Nanobody mutations against a PASTA domain-containing protein

The surface this nanobody covers, on a PASTA domain-containing protein from Bacillota, is a set of strands bordered by loops. The strands carry arginine and lysine, along with glutamates and some aliphatic side chains, while the loops are rich in threonine. All structures and outcomes described here are computed, and none has been measured.

The target sequence is: MDDIIDGLPETTNGKGVARNFESTGDFEQTIRDFDALNPIDVKEIQTKYGSGKVGKLSDGTTVVARPGSTTGGATLEIRVSNRKVYKIRY

The starting nanobody is: EVQVVESGGGLVQPGGSLRLSCAASGFTSSYYIDIIAWYRQAPGNQHERVAIIFYDGNTKYRDSVKGRFTISRDNAKNTGYLQMNSLKSEDTAVYYCATELTSLDDSYYDQEYWGQGTQVTVSS

The two are predicted to dock like this:
């Protein structure tokens, strides 16, 4: 978890449940970062911006890679719990 | 069902001001609005992002509107606002509110909603 956000600038100040970070690249990088978390039970999902992926980590964390978002770009969402969500914007 | 409704558009002379509102409703307390964004589209052009506000109040602006537009939000009312000052003819467009909802349960992907748009026309 900490490895994937290490060194990324955060655009939020931590008052909400979702912390937002910026990264570089496109949806291909989003998928590489998704795969690097080594998720299981990976399924294809359909989003308004095209096909994405969802999976689970061994601790129950949900990870989602999607090709677009309201910020305009691809997004990796990491849901550690209902109160601890990380969103990486590419 | 979730609804996003813009209001506050209209006709204004150059140099004038308008305040747009974006009201979100129809979702359960298991969700909160992480992002409210304003986009605009003039005829024949692509949508362009005008401003973003995050749940915690941090903002980003398109360079051409910095210093003239202010985005804000009232988290208790699930409502966002765009105060548009010193309006110019190039600001003429349909303005759209887009929201991204974060689930407080195990819902885990793409929950974004767009309004229908409100027309802003800057003309003498």
């Amino acid at each position: 978890m900490d490895d994937i956000i290490d060194g990324l600038p955060e655009t939020t100040n931590g008052k909400g449940v979702a912390r937002n970070f910026e990264s570089t690249g496109d949806f291909e990088q989003t998928i590489r970062d998704f795969d690097a978390l080594n998720p299981i039970d990976v399924k294809e999902i359909q989003t308004k911006y095209g096909s994405g992926k969802v999976g689970k980590l061994s601790d129950g964390t949900t990870v989602v890679a999607r090709p677009g978002s309201t910020t305009g770009g691809a997004t990796l969402e990491i849901r550690v719990s209902n109160r601890k969500v990380y969103k990486i914007r590419y | 069902e979730v609804q996003v409704v813009e209001s506050g558009g209209g006709l204004v002379q150059p140099g004038g001001s308008l305040r747009l509102s974006c009201a979100a409703s129809g979702f359960t307390s298991s969700y909160y609005i992480d992002i409210i964004a304003w986009y605009r589209q003039a005829p024949g052009n692509q949508h362009e992002r005008v401003a973003i506000i995050f749940y915690d109040g941090n903002t980003k602006y398109r360079d051409s509107v910095k210093g003239r537009f202010t985005i804000s939000r009232d988290n208790a009312k699930n409502t966002g606002y765009l105060q548009m000052n010193s309006l110019k003819s190039e600001d003429t467009a349909v303005y759209y509110c887009a929201t991204e909802l974060t689930s407080l349960d195990d819902s885990y992907y793409d929950q974004e909603y767009w309004g229908q748009g409100t027309q802003v026309t800057v003309s003498s």

Residues are numbered sequentially along each chain, not by an antibody scheme. In the starting model, CDR1 and CDR2 lie near the target's Asn20, the framework meets its Thr70 and Thr71, and CDR3 stretches across the strands. All mutations are in the nanobody, and each mutant is made from and compared with the best design so far.

Asp34 to Asn with Thr102 to Gly gives a poorer predicted binder than the start. Asp34, in CDR1, forms salt bridges with the target's Lys87 and Arg89, and Thr102, in CDR3, hydrogen bonds to the same lysine. Asparagine lacks the charge and glycine the hydroxyl, so either could be costly, but the mutant cannot be placed reliably on the target.

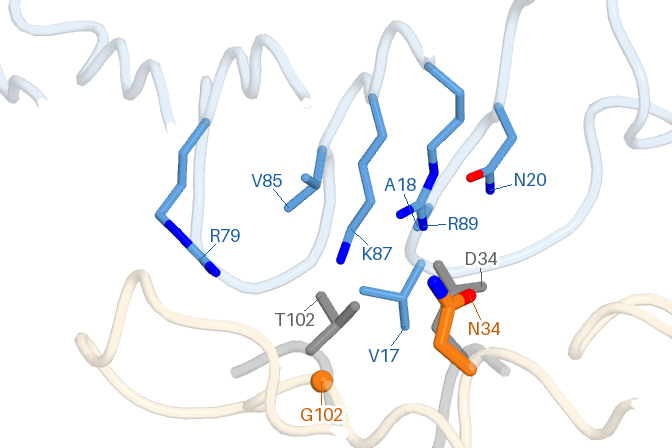
Asp34 to Asn and Thr102 to Gly, with old side chains gray, new ones orange, and target residues, including Asn20, Lys87 and Arg89, blue. Dashes in these pictures mark polar contacts in a single prediction; only those that persist from model to model count as bonds in the text.

Combining Asp34 to Ala, Phe54 to Leu and Ser107 to Asn is computed to be unfavorable. Alanine removes the charge at position 34, and leucine replaces a CDR2 ring that rests on the target's Thr11, Thr12 and Asn20. Ser107 has no lasting contact to lose. The first two mutations are the likelier causes, though the mutant's pose is uncertain.

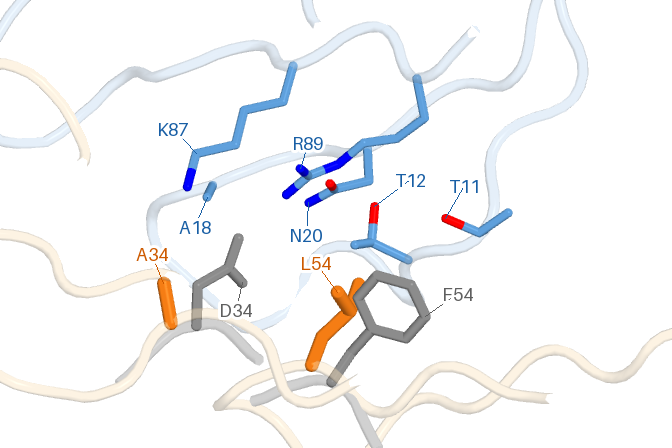
Phe54 to Leu and Asp34 to Ala near the target's Thr11, Thr12, Asn20, Lys87 and Arg89.

The mutant carrying Glu100 to His and Glu112 to Leu is a poorer predicted binder. Glu100 pairs with a basic cluster on the target, made of Arg66, Lys87 and Arg89, while Glu112 hydrogen bonds to the target's Tyr49 and to the backbone of its Thr70. No dependable pose emerges, but removing both CDR3 carboxylates plausibly spoils the match to this positive surface.

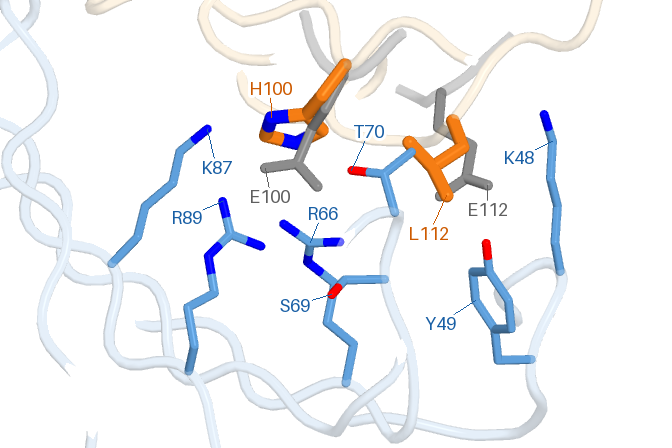
Glu112 to Leu and Glu100 to His, laid onto the earlier design's pose, near the target's Tyr49, Arg66, Lys87 and Arg89.

Phe54 to Gln with Tyr108 to Trp leaves predicted binding about the same. Glutamine only grazes the residues that the phenylalanine covered. Tryptophan settles on the target's Val54, Thr62 and Val64, but the nanobody's Tyr109 loses its own contact with Val64. Gains and losses may cancel, and the starting design stays.

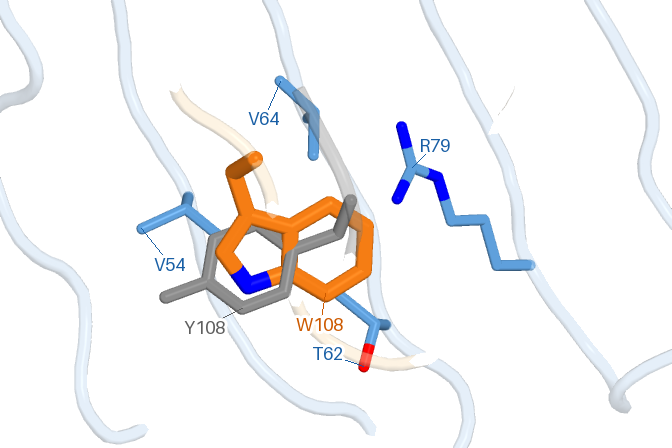
Tyr108 to Trp beside the target's Val54, Thr62, Val64 and Arg79.

Asp110 to Ser, made alone, is computed to be favorable. The aspartate hydrogen bonds to the backbone of the target's Lys48, whereas serine bonds to its Glu77 and Lys87. A small, neutral hydroxyl can probably approach Glu77 where a carboxylate would be repelled. Elsewhere, the nanobody's Trp114 gains a hydrogen bond to the target's Tyr49, although Asp34 and Asn58 of the nanobody lose polar contacts. Ser110 is carried forward.

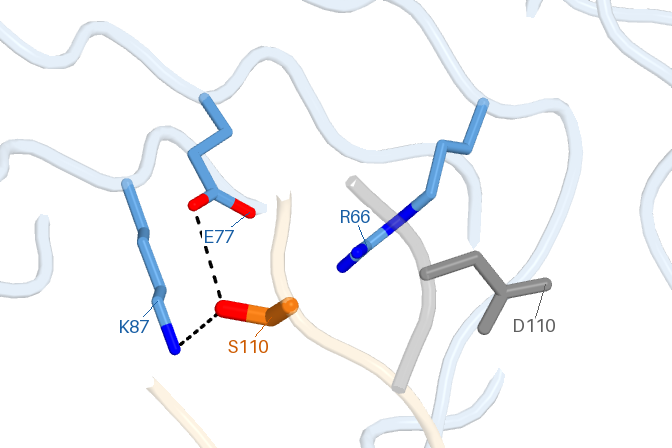
Asp110 to Ser near the target's Arg66, Glu77 and Lys87, with the earlier binder laid onto the mutant's pose.

Asp56 to Ile together with Tyr109 to Asp makes a far poorer predicted binder. Asp56 hydrogen bonds to the backbone of the target's Asn13, which an isoleucine side chain cannot do. Tyr109 lies on the target's Ile45 and Val64, a nonpolar patch ill suited to a charge. The complex is too uncertain to show which matters more.

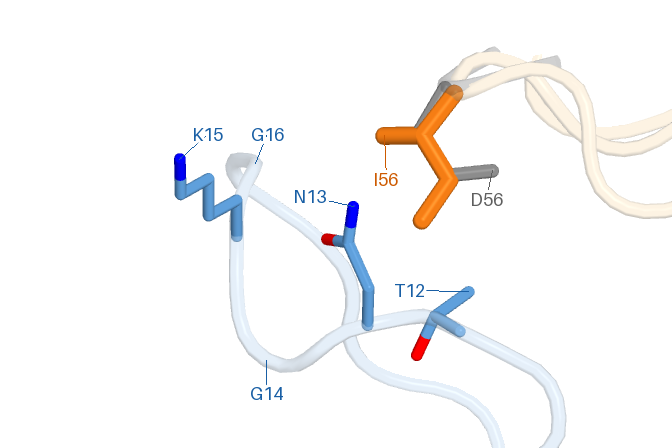
Asp56 to Ile beside the target's loop from Thr12 to Gly16.

Pairing Ile35 to Gln with Thr102 to Tyr is computed to be strongly unfavorable. Ile35 makes only glancing contact, but Thr102 now fits against the target's Val17 and Val85 while bonding to its Lys87. A tyrosine may be too large for that space, though there is no trustworthy pose, and the glutamine may also contribute.

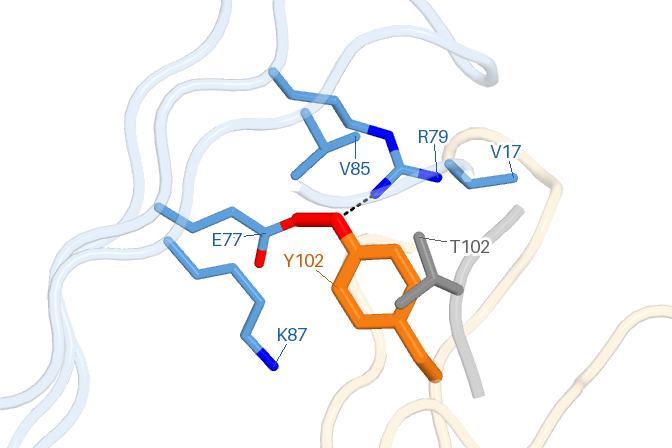
Thr102 to Tyr among the target's Val17, Glu77, Arg79, Val85 and Lys87.

Ile35 to Val with Glu112 to Asp yields a better predicted binder. Each side chain loses one carbon and keeps its character. Valine rests on the target's Thr71, and aspartate retains the bonds to its Tyr49, Arg66 and Thr70 while adding contact with its Lys48. The nanobody's Asp34 and Asn58 also recover their lost interactions, which suggests a closer overall fit. Both mutations are kept.

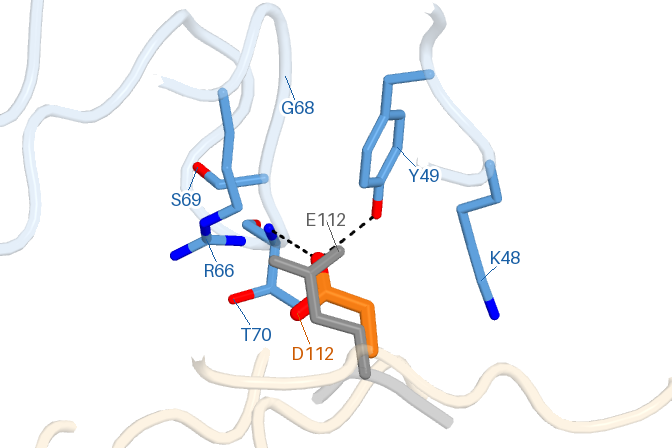
Glu112 to Asp near the target's Lys48, Tyr49, Arg66 and Thr70.

With Ile52 to Thr and Asp112 to Ala, the nanobody is a much poorer predicted binder. Threonine hardly reaches the target's Thr71, on which Ile52 rested, and alanine loses the hydrogen bonds and salt bridge of Asp112. The nanobody's Tyr39, Ala98 and Glu100 also stop packing against the target's Thr70, so the hold on that whole loop appears to loosen.

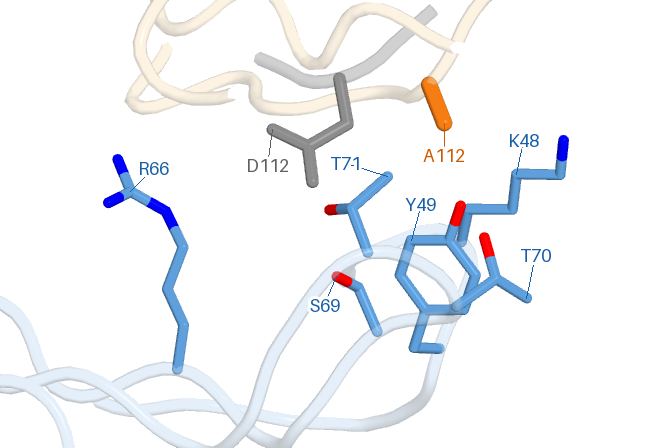
Asp112 to Ala near the target's Lys48, Tyr49, Arg66, Thr70 and Thr71.

Phe54 to Gln, this time with Ser103 to Pro, is computed to be favorable. Here glutamine hydrogen bonds to the target's Thr11 and lies against its Asn20. Proline keeps the backbone hydrogen bond that serine made to the target's Arg79, and its ring may stiffen CDR3 in a suitable shape. Neither mutation can be credited alone, and both enter the best design so far.

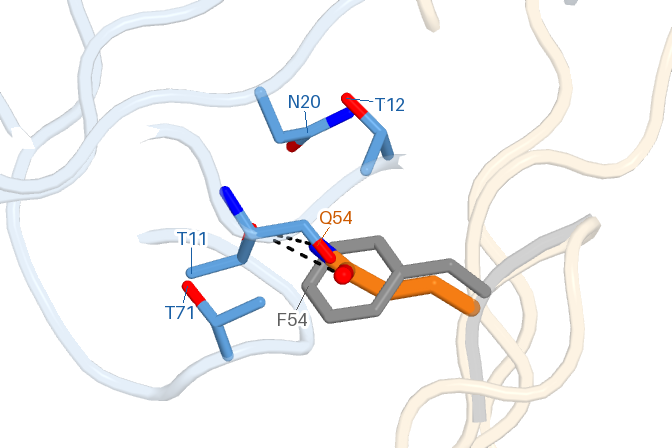
Phe54 to Gln beside the target's Thr11, Thr12, Asn20 and Thr71.

Tyr32 to Phe with Asp112 to Ser is computed to be roughly neutral. Phenylalanine covers the target's Val17 and Ala18 as tyrosine did. Serine gives up the salt bridge to the target's Arg66 but still hydrogen bonds to its Lys48, Tyr49 and Thr70, suggesting that these bonds matter more than charge at position 112. Neither mutation is retained.

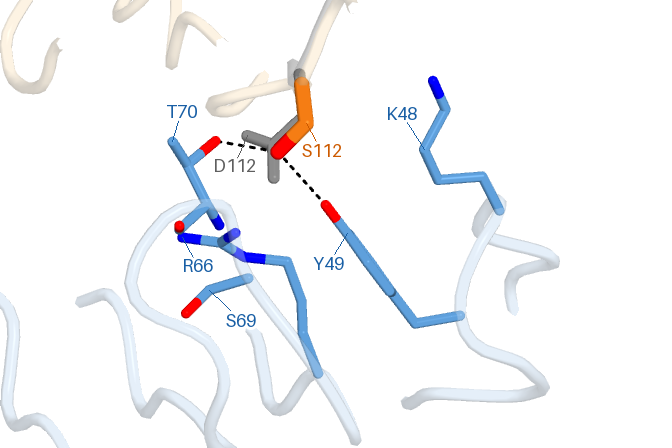
Asp112 to Ser with the target's Lys48, Tyr49, Arg66, Ser69 and Thr70.

Changing Tyr109 to Thr and Ser110 to Asn produces a far poorer predicted binder. Threonine no longer covers the target's Ile45 and Val64, and asparagine loses the bonds to its Glu77 and Lys87. The nanobody's Tyr108 moves onto the nonpolar patch, apparently without making up the loss, and gives up its backbone bond to the target's Arg79.

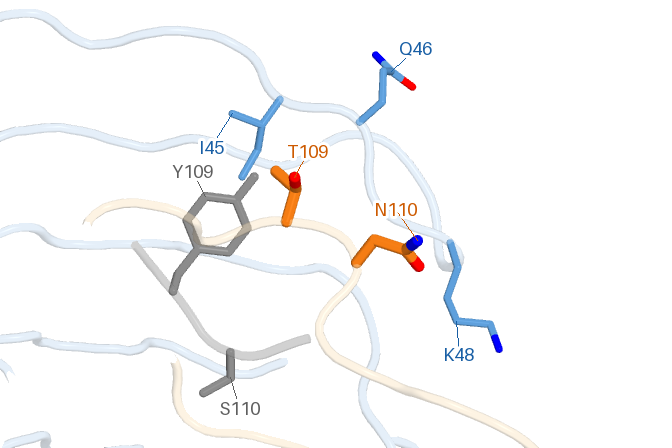
Tyr109 to Thr and Ser110 to Asn near the target's Ile45, Gln46 and Lys48, with the earlier binder laid onto the mutant's pose.

Gln54 to Phe, Glu100 to Asp and Ser107 to His together give a far better predicted binder. Phenylalanine returns to the target's Thr11, Thr12 and Asn20, aspartate keeps the salt bridges to the basic cluster, and histidine makes no persistent contact. In CDR1, Tyr32 gains contact with the target's Gly16, and Asp34 with its Ala18, perhaps because the shorter acid lets the nanobody sit closer. All three mutations are carried forward.

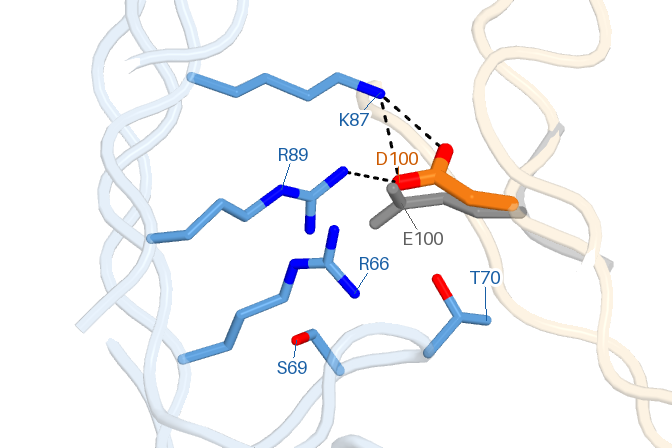
Glu100 to Asp among the target's Arg66, Thr70, Lys87 and Arg89.

Asp56 to Leu with Asp112 to Tyr gives a far poorer predicted binder. Leucine loses the bond to the target's Asn13 and touches its Lys15 instead. Tyrosine leaves the site by the target's Tyr49 and Arg66 for its Gly73, Thr75 and Arg89. The nanobody's Tyr32 also loses contacts, suggesting that the whole binder shifts.

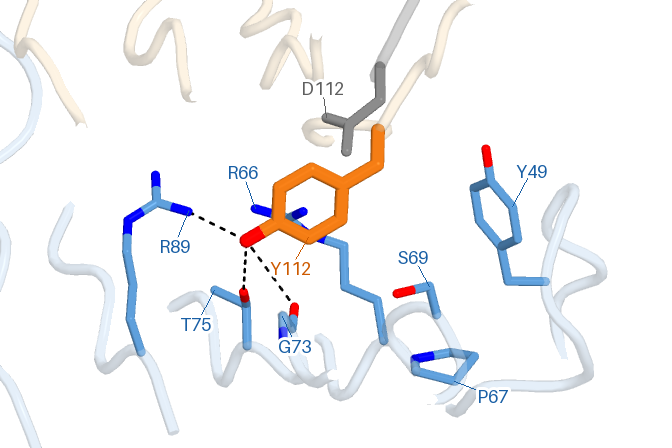
Asp112 to Tyr near the target's Tyr49, Arg66, Gly73, Thr75 and Arg89.

Asp100 to Glu, made alone, is computed to be strongly unfavorable. Glutamate still reaches the basic cluster and even adds a hydrogen bond to the target's Thr70, but CDR1 loses its packing against the target's Gly16 and Ala18. With the charge unchanged, one extra methylene makes a large difference, probably by altering how the neighboring loop is seated.

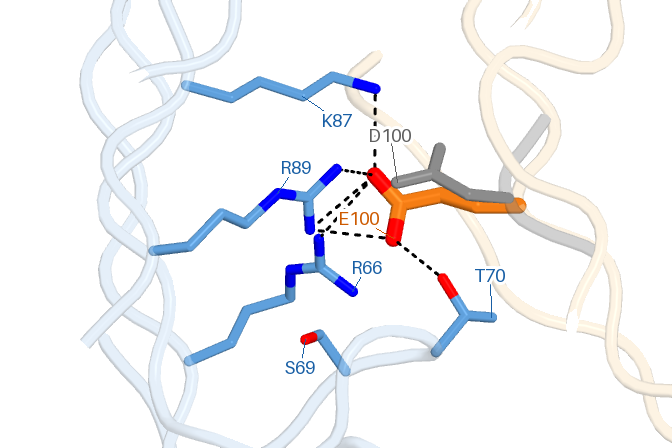
Asp100 to Glu among the target's Arg66, Thr70, Lys87 and Arg89.

Asp100 to Trp with Leu104 to Gln makes a much poorer predicted binder. Tryptophan brings bulk and no charge to the basic cluster, while glutamine replaces a leucine that lies against the target's Val17 and Arg83. Lost salt bridges are a likely cause, but the mutant has no reliable pose.

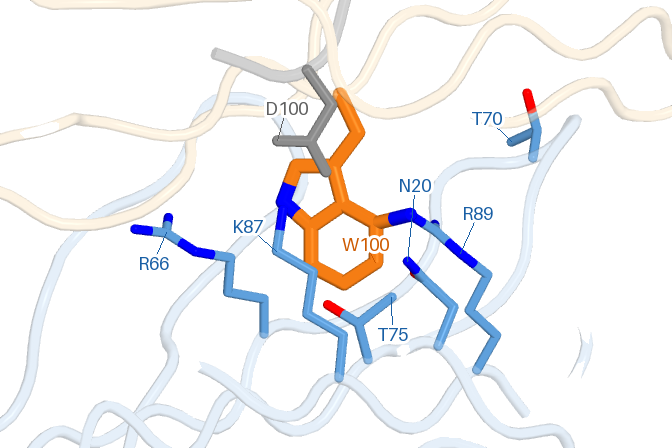
Asp100 to Trp near the target's Asn20, Arg66, Thr70, Lys87 and Arg89.

The best design overall, a far better predicted binder than the start, carries Val35, Asp100, Pro103, His107, Ser110 and Asp112: EVQVVESGGGLVQPGGSLRLSCAASGFTSSYYIDVIAWYRQAPGNQHERVAIIFYDGNTKYRDSVKGRFTISRDNAKNTGYLQMNSLKSEDTAVYYCATDLTPLDDHYYSQDYWGQGTQVTVSS

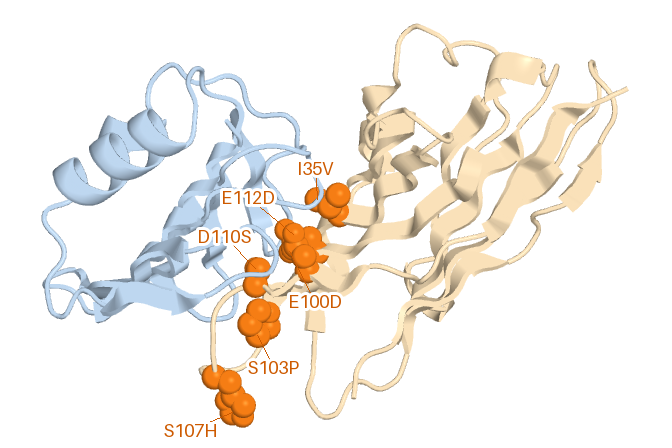
The whole final complex, with the target pale blue, the nanobody pale orange, and side chains that differ from the start as orange spheres.

The predictions favor short acids facing the target's basic cluster, at nanobody positions 34 and 100, with aspartate clearly preferred to glutamate at 100. They also favor serine at 110, bonding to the target's Glu77 and Lys87, and a small hydrogen-bonding residue at 112, aspartate or apparently serine, beside its Tyr49 and Thr70. Around this polar center, the favored design keeps aromatic rings at 32 and 109, threonine at 102 and aspartate at 56, while 54 appears to accept phenylalanine or glutamine. Only the preferences at 100 and 110 rest on single mutations. The changes the predictions discourage are neutralizing the acids at 34 and 100, putting bulky rings at 100, 102 or 112, and replacing Tyr109 with a small polar or charged residue.